The binder covers a patch where a proline-rich, acidic loop runs into a helix on the target, the phosphatase-like domain of a beta-lactamase hydrolase-like protein from Robiginitomaculum sp. Every structure and binding outcome here comes from computation, and nothing has been measured.

Target sequence: MLVPPPDPLRLIIVTPDFSVSQQIFPAQMDEIKQLGYQRILAVRPDDEEDADEQPPRFILEQTAIKAGLRFSHIPIESGAAFPESAVRSAAHLFGAHPEKTLAFCLSGIRSLRLWALGTALAGTLAPEQIVQQAKLAGFELTQFTPHFERLAKGTEPFYVADDYANLI

Starting binder, a helical minibinder of 68 residues: GLTPEERAALRVEAKEIKKAGRRIDKLQNPEYRAKMSEEERAEADAEVAELQAGLMQVDVPKLVEYFA

Backbone model:
């Protein structure tokens, strides 16, 4: 009996403490733990795809916990504004003492954007540093520098969703 | 591995798990709860407990295999 091999884990390292990936699967949790991650962050809303392509969040959470990983969910709808509550939750996660986190959505792009917004609001990195780290990881966020600056000051309305055309 | 019949059943179960999760999230949503009476909140809490108990019966290893 042959079982096809699982898709390989594909991480994009953004900082030493933060990485993004496409959809992950329950069987990958031990590997993620062994790589030194402490938290899984699901950025994907439930039911974006059928059950064949998108595992139930409950199963991902149970397998993450069993592997010794913390599990958080901050859902961001594709193509939608990033809710203020989501950015504030992300700021809590990406504050002064961040756990090493792997965040995922369909492709990783929303996860990267949420990290950037949350980090800017938390003040953990300066806006220029956020843009620089994203660029080194292959993501162009320069156009969002004014948004990061407003979040860092804490005096502006929250960022509304931008399209995916600004990603490389 | 999994037979075709087992895979079909696990796909249905995965859908039911997703439905349960959505219902739990809705019943625990603060804005939704703010519109409830005390009796409705108690009913929501009881429904959440029942759904969570059902989720604890899920064969997690089999679903891990399904998504492998």
């Amino acid at each position: 009996m042959l079982v096809p091999p699982p898709d390989p884990l594909r991480l994009i390292i953004v900082t030493p403490d933060f990485s993004v990936s496409q959809q992950i699967f329950p069987a990958q949790m031990d590997e993620i733990k062994q790589l030194g991650y402490q938290r899984i962050l699901a950025v994907r809303p439930d039911d974006e795809e059928d059950a064949d392509e998108q595992p139930p969040r409950f199963i991902l959470e149970q397998t993450a916990i069993k592997a010794g990983l913390r599990f958080s969910h901050i859902p961001i709808e594709s193509g939608a504004a990033f809710p203020e509550s989501a950015v504030r939750s992300a700021a809590h996660l990406f504050g002064a003492h961040p756990e090493k986190t792997l965040a995922f959505c369909l492709s990783g792009i929303r996860s990267l954007r949420l990290w950037a917004l949350g980090t800017a609001l938390a003040g953990t990195l300066a806006p220029e540093q956020i843009v620089q780290q994203a660029k080194l990881a292959g993501f162009e966020l320069t156009q969002f520098t004014p948004h990061f600056e407003r979040l860092a000051k804490g005096t502006e309305p929250f960022y509304v969703a931008d399209d995916y055309a600004n990603l490389i | 591995g999994l037979t075709p019949e087992e895979r079909a059943a696990l796909r249905v179960e995965a859908k039911e798990i997703k439905k349960a999760g959505r219902r739990i999230d809705k019943l625990q949503n603060p804005e939704y709860r703010a519109k409830m009476s005390e009796e409705e909140r108690a009913e929501a809490d009881a429904e959440v407990a029942e759904l969570q108990a059902g989720l604890m019966q899920v064969d997690v290893p089999k679903l891990v295999e399904y998504f492998a």

Each variant edits the binder and is compared with the working design, the best one so far.

## Variant 1

Q: What is the likely effect of Lys18 to Tyr, Arg22 to Tyr and Asp25 to Glu?

A: Likely a large loss in binding. All three sit on helix 1. Originally, Lys18 lies against target Asp47 and Pro56 and hydrogen-bonds to the loop backbone, while Arg22 and Asp25 form salt bridges with target Asp47 and Arg57, respectively. The variant cannot be placed reliably. Removing two positive charges beside an acidic loop is a plausible cause, though no edit is isolated.

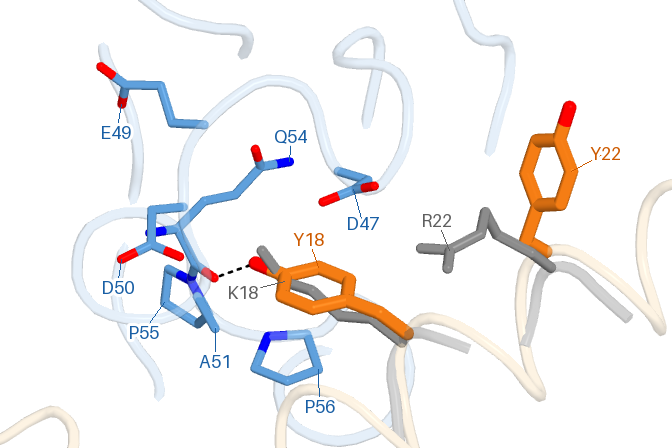
Lys18 to Tyr and Arg22 to Tyr near target Asp47, Gln54 and Pro56, with old side chains gray, new ones orange and target residues blue. Throughout, dashed lines are the polar contacts of just the one model drawn; only those that persist from model to model count as bonds in the text.

## Variant 2

Q: Is it correct to predict that Val58 to Ile with Phe67 to Leu outperforms the working design?

A: Incorrect; it is predicted to underperform. Binder position 58, in a loop, only grazes the target with either side chain. On helix 4, Phe67 rests against target Pro26, Ala51, Pro55 and Pro56. Leucine gives up Pro26 and reaches Ile59, and binder Arg11 and Ala14 also lose contacts. A flat aromatic ring probably suits these prolines better than a branched chain.

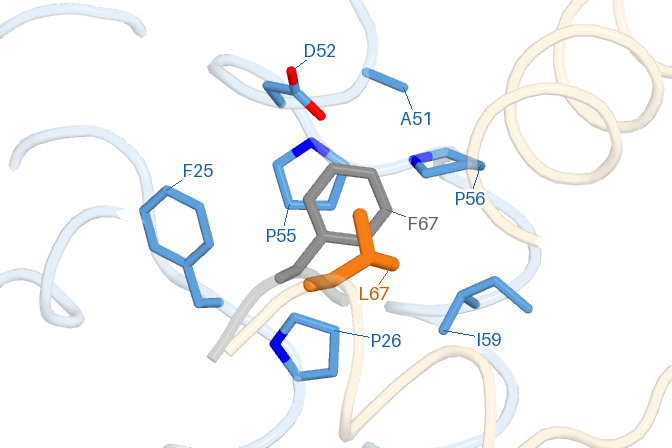
Phe67 to Leu among target Pro26, Ala51, Pro55, Pro56 and Ile59.

## Variant 3

Q: Would Leu55 to Phe, Tyr66 to Asp and Phe67 to Ala be expected to bind less well?

A: Yes, far less well in the prediction, with no dependable binding arrangement. In the working design, Leu55 on helix 3 touches target Phe58, and Tyr66 on helix 4 hydrogen-bonds to target Asp52. Aspartate would set acid beside acid, while alanine removes the ring that covers the target's prolines. Either could contribute.

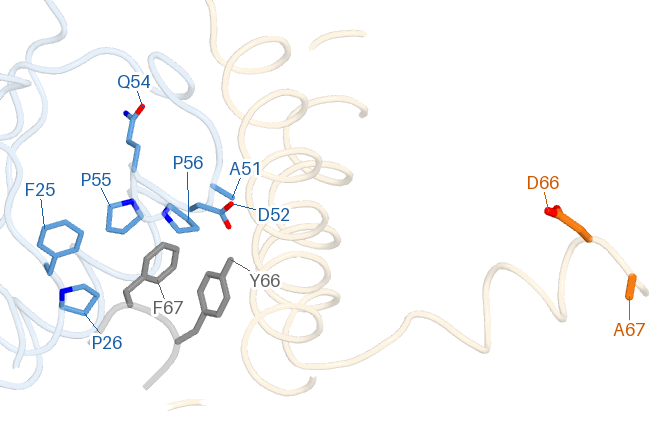
Phe67 to Ala and Tyr66 to Asp, overlaid on the working design's pose, near target Pro26, Asp52 and Pro56.

## Variant 4

Q: What is the likely effect of Gly1 to Met and Val64 to Glu?

A: Likely no real change in binding. The binder's first residue stays clear of the target. On helix 4, position 64 trades nonpolar contact with target Pro26 and Ala27 for contact with Thr63 and a salt bridge to target Lys66. Along helix 1, some hydrogen bonds appear and some nonpolar contacts vanish, so gains and losses may cancel. Neither edit is kept.

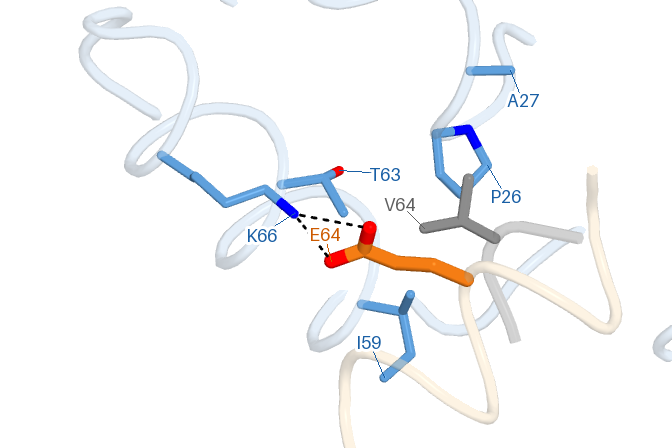
Val64 to Glu beside target Pro26, Ala27, Thr63 and Lys66.

## Variant 5

Q: Is it correct to predict that Ala14 to Phe, Lys18 to Gln and Tyr66 to His improve binding?

A: Incorrect; they are predicted to weaken it greatly. Phe14 on helix 1 keeps alanine's contact with target Pro56 and adds Ala51. Gln18 stays against the acidic loop but carries no charge, and its backbone hydrogen bond goes to target Arg57 in place of Glu49 and Gln54. His66 only brushes target Asp52, which tyrosine hydrogen-bonds. Weaker polar anchoring may outweigh the added nonpolar contact.

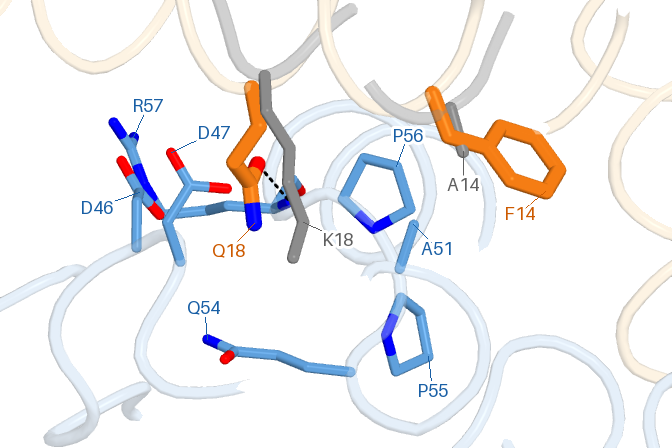
Lys18 to Gln and Ala14 to Phe near target Asp47, Ala51, Pro56 and Arg57.

## Variant 6

Q: Would Arg22 to Lys with Val48 to Ile be expected to bind less well?

A: No, about as well by prediction. Lysine lies less closely against target Asp47 but preserves the salt bridge, which may be why little changes. Binder position 48, on helix 3, is away from the interface. The working design stays as it is.

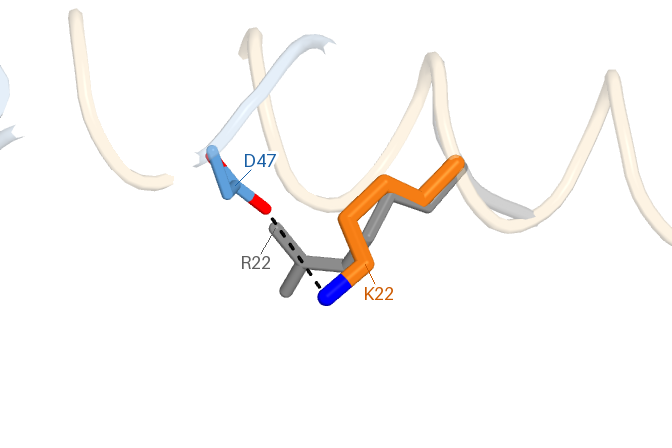
Arg22 to Lys beside target Asp47.

## Variant 7

Q: What is the likely effect of Gly1 to Tyr and Val64 to Met?

A: Likely a large loss in binding. Tyr1, like glycine, makes no lasting contact with the target. Met64 retains target Pro26 and exchanges Ala27 for Thr63. These modest shifts do not explain the result.

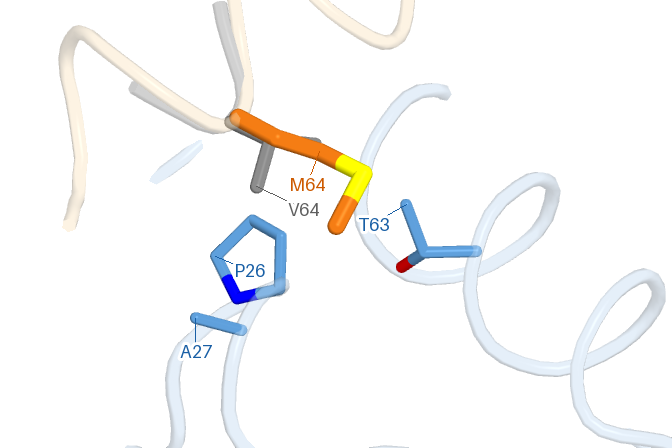
Val64 to Met near target Pro26, Ala27 and Thr63.

## Variant 8

Q: Is it correct to predict that Arg22 to Lys, Glu31 to Asp and Val60 to Leu outperform the working design?

A: Incorrect; predicted binding is on par, and none is kept. Lys22 again pairs with target Asp47, and position 31 on helix 2 is off the target before and after. Val60 on helix 4 only skims the target helix, whereas leucine settles against its Ile59, Gln62, Thr63 and Lys66. That broader contact brings no evident net benefit.

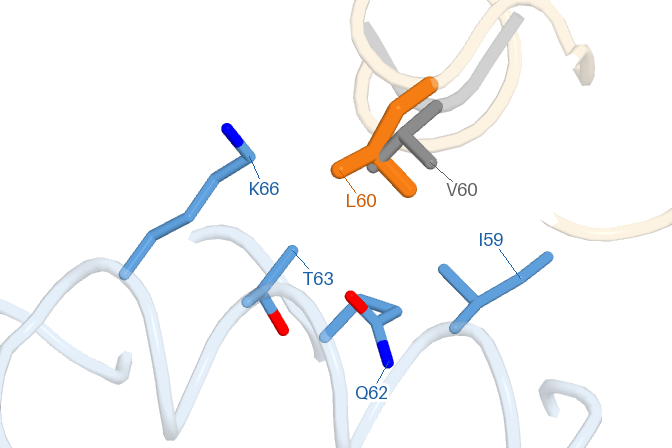
Val60 to Leu beside target Ile59, Gln62, Thr63 and Lys66.

## Variant 9

Q: Would Arg11 to Gln, Arg22 to Phe and Leu63 to Gln be expected to bind less well?

A: No, the variant is predicted to bind better, and it becomes the working design. On helix 1, Gln11 gives up salt bridges to target Asp50 and Asp52, and Phe22 gives up the one to Asp47; both now touch the target only lightly. Gln63 on helix 4 keeps leucine's contact with target Ile59.

Elsewhere, binder Lys18 reaches target Asp46, and binder Pro30 meets target Ser85. Binder Asp25 hydrogen-bonds to target His73 and no longer sits close to the like-charged Asp46. The gain may come from this reseating, but no single edit can be credited.

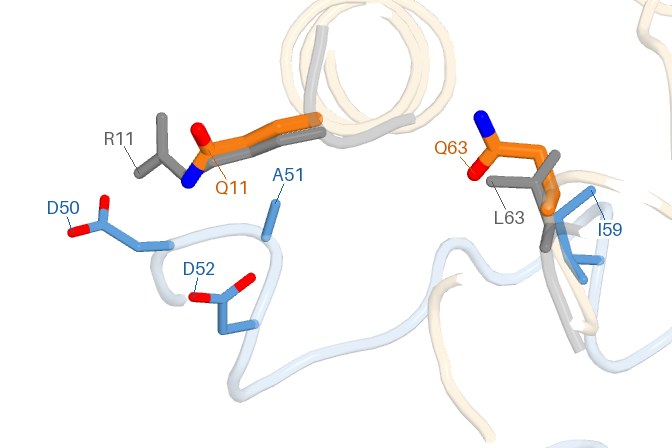
Arg11 to Gln and Leu63 to Gln near target Asp50, Asp52 and Ile59.

## Variant 10

Q: What is the likely effect of Ile17 to Val, Met56 to Asp and Phe67 to Tyr?

A: Likely a loss in binding. Val17 on helix 1 keeps target Pro56 but swaps Ile59 for Phe58. On helix 3, Met56 lies against target Phe58, and aspartate abandons that nonpolar contact. Tyr67 stays on the prolines and adds a hydrogen bond to the backbone of target Ala51. That apparently fails to compensate, especially as the binder's contacts with target His73 and Ser85 are also reduced.

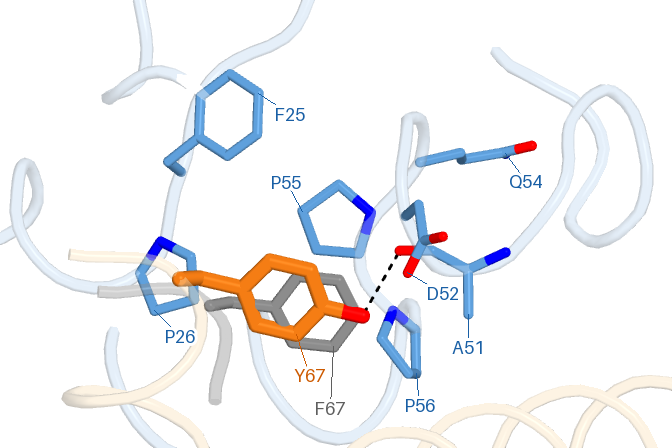
Phe67 to Tyr among target Phe25, Pro26, Ala51, Pro55 and Pro56.

## Variant 11

Q: Is it correct to predict that Ala14 to Phe with Leu55 to Glu improves binding?

A: Incorrect; predicted binding is far weaker. Phe14 touches target Pro56 as alanine does, but binder Phe67 loses that proline, suggesting crowding. Glu55 still meets target Phe58 and gains a salt bridge to Arg57, yet it brings charge to a nonpolar contact. Binder Asp25 is also back near target Asp46. Both Phe14 variants fare poorly, though neither isolates that edit.

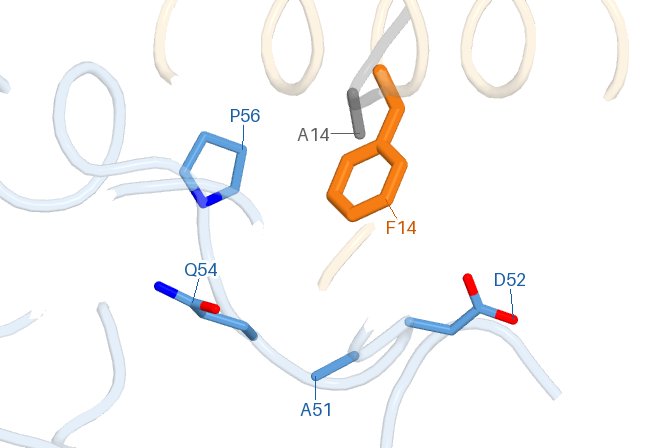
Ala14 to Phe near target Ala51, Asp52, Gln54 and Pro56.

## Variant 12

Q: Would Gly21 to Ala, Phe22 to Leu and Glu31 to Asn be expected to bind less well?

A: Yes, far less well in the prediction. Ala21 on helix 1, like glycine, only grazes the target. Leu22 presses closer to target Asp46 and Asp47 without complementing their charge. In the current working design, Glu31 hydrogen-bonds to target Ser85 and to the backbone of Glu84 and Ser85. The shorter, neutral asparagine loses these bonds, and binder Pro30 and Asp25 let go of target Ser85 and His73. This end of the interface seems to loosen.

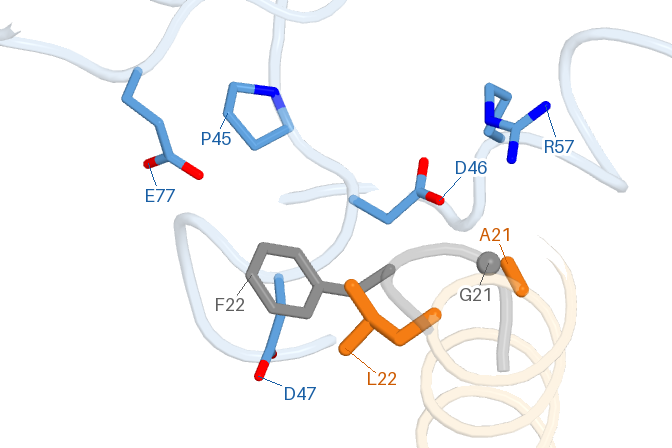
Phe22 to Leu and Gly21 to Ala near target Asp46, Asp47 and Arg57.

## Variant 13

Q: What is the likely effect of Phe22 to Arg, Pro30 to Ser and Tyr66 to His?

A: Likely a large loss in binding, with no trustworthy placement on the target. Arginine ought to suit the acids that Phe22 skims. However, serine removes the rigid proline that meets target Ser85, and histidine replaces the tyrosine that hydrogen-bonds to target Asp52. These two edits are the likelier causes, although the three cannot be separated here.

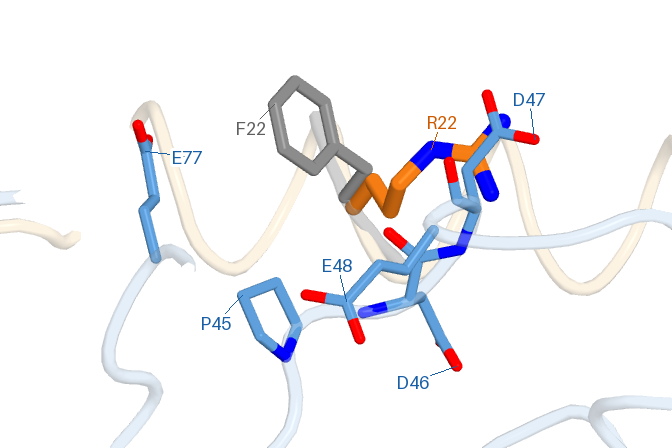
Phe22 to Arg, overlaid on the working design's pose, near target Asp46, Asp47 and Glu77.

## Variant 14

Q: Is it correct to predict that Ile17 to Gly, Gly21 to His and Glu31 to Ala outperform the working design?

A: Incorrect; they are predicted to underperform badly, and the binder's position is uncertain. Glycine removes the side chain touching target Pro56 and Ile59 and may destabilize helix 1. Histidine adds bulk near target Asp46, and alanine cannot make glutamate's hydrogen bonds to target Glu84 and Ser85. Any of these could matter.

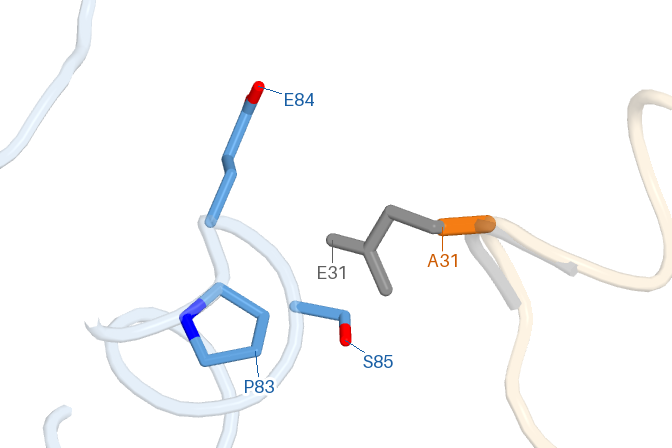
Glu31 to Ala, overlaid on the working design's pose, beside target Pro83, Glu84 and Ser85.

## Variant 15

Q: Would Val60 to Trp, Val64 to Asn and Phe67 to Tyr be expected to bind less well?

A: Yes, predicted binding is far weaker, and no convincing complex emerges. All three lie on helix 4. Val60 now touches target Ile59 and Gln62, where tryptophan may be too bulky. Asparagine replaces valine's nonpolar contact with target Pro26, and tyrosine adds a hydroxyl among the prolines. Glu64 was tolerated and Tyr67 has been accommodated before, so Trp60 is a reasonable but unproven suspect.

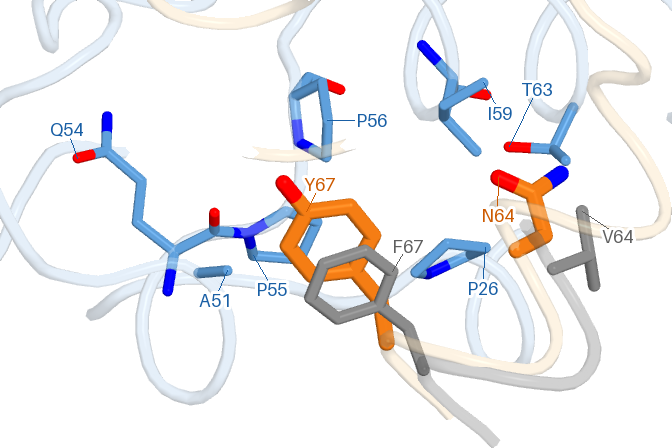
Phe67 to Tyr and Val64 to Asn, overlaid on the working design's pose, near target Pro26, Pro56 and Thr63.

## Variant 16

Q: What is the likely effect of Phe22 to Arg and Arg41 to Lys?

A: Likely a gain in binding, and both edits are carried forward. Phenylalanine only skims target Asp46, Asp47 and Glu77. Arginine hydrogen-bonds to the backbone of Asp46 and forms a salt bridge with Glu77, a different partner from the Asp47 it had at the start. Binder position 41 on helix 3 stays off the target, so Arg22 is the probable source of the gain. This also suggests that its companion edits caused the loss in variant 13.

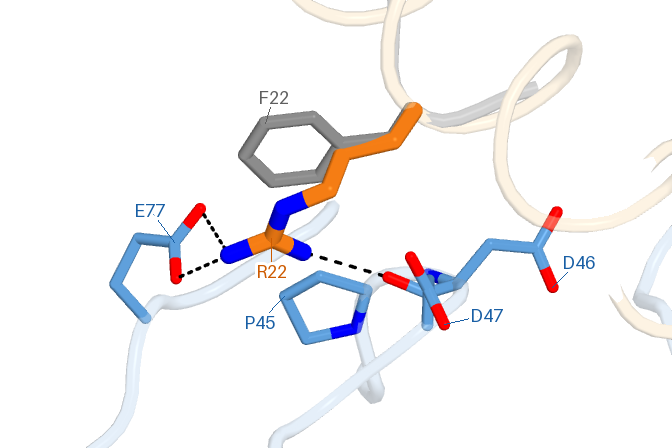
Phe22 to Arg near target Pro45, Asp46, Asp47 and Glu77.

## What the target favors

Variant 16 is the best design overall, with a confidently modelled interface and far better predicted binding than the start. Since position 22 returns to arginine, its net edits are Arg11 to Gln, Arg41 to Lys and Leu63 to Gln.

Final binder: GLTPEERAALQVEAKEIKKAGRRIDKLQNPEYRAKMSEEEKAEADAEVAELQAGLMQVDVPKQVEYFA

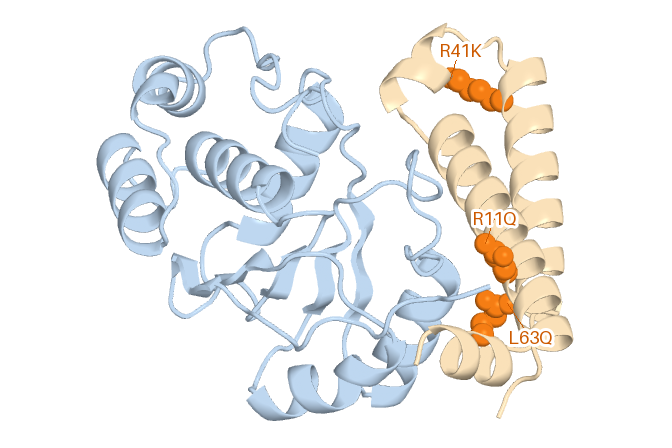
The final complex, with the target pale blue, the binder pale orange and side chains that differ from the start as orange spheres.

The predictions favor nonpolar cover for the target's prolines and the adjoining helix. Binder Phe67 spans target Pro26, Pro55 and Pro56, supported by a small Ala14 and by Ile17 at Pro56. Binder Leu55 and Met56 meet target Phe58, while Val60 and Gln63 meet Ile59. Binder Tyr66 ends up against target Val3, and every variant replacing it fares poorly.

Around that core, the predictions favor well-placed charges and hydrogen bonds: binder Lys18 along the acidic loop, Arg22 at target Asp46 and Glu77, Asp25 at target Arg57 and His73, and Pro30 and Glu31 at target Ser85. The starting salt bridges of binder Arg11 appear dispensable.

They disfavor bulk at binder position 14, loss of the charge at 18 or the ring at 67, acids facing target Phe58, and shortening Glu31 once it is engaged. Because these edits come in groups, each warning is an inference. An extra salt bridge or a broader contact does not by itself ensure better predicted binding.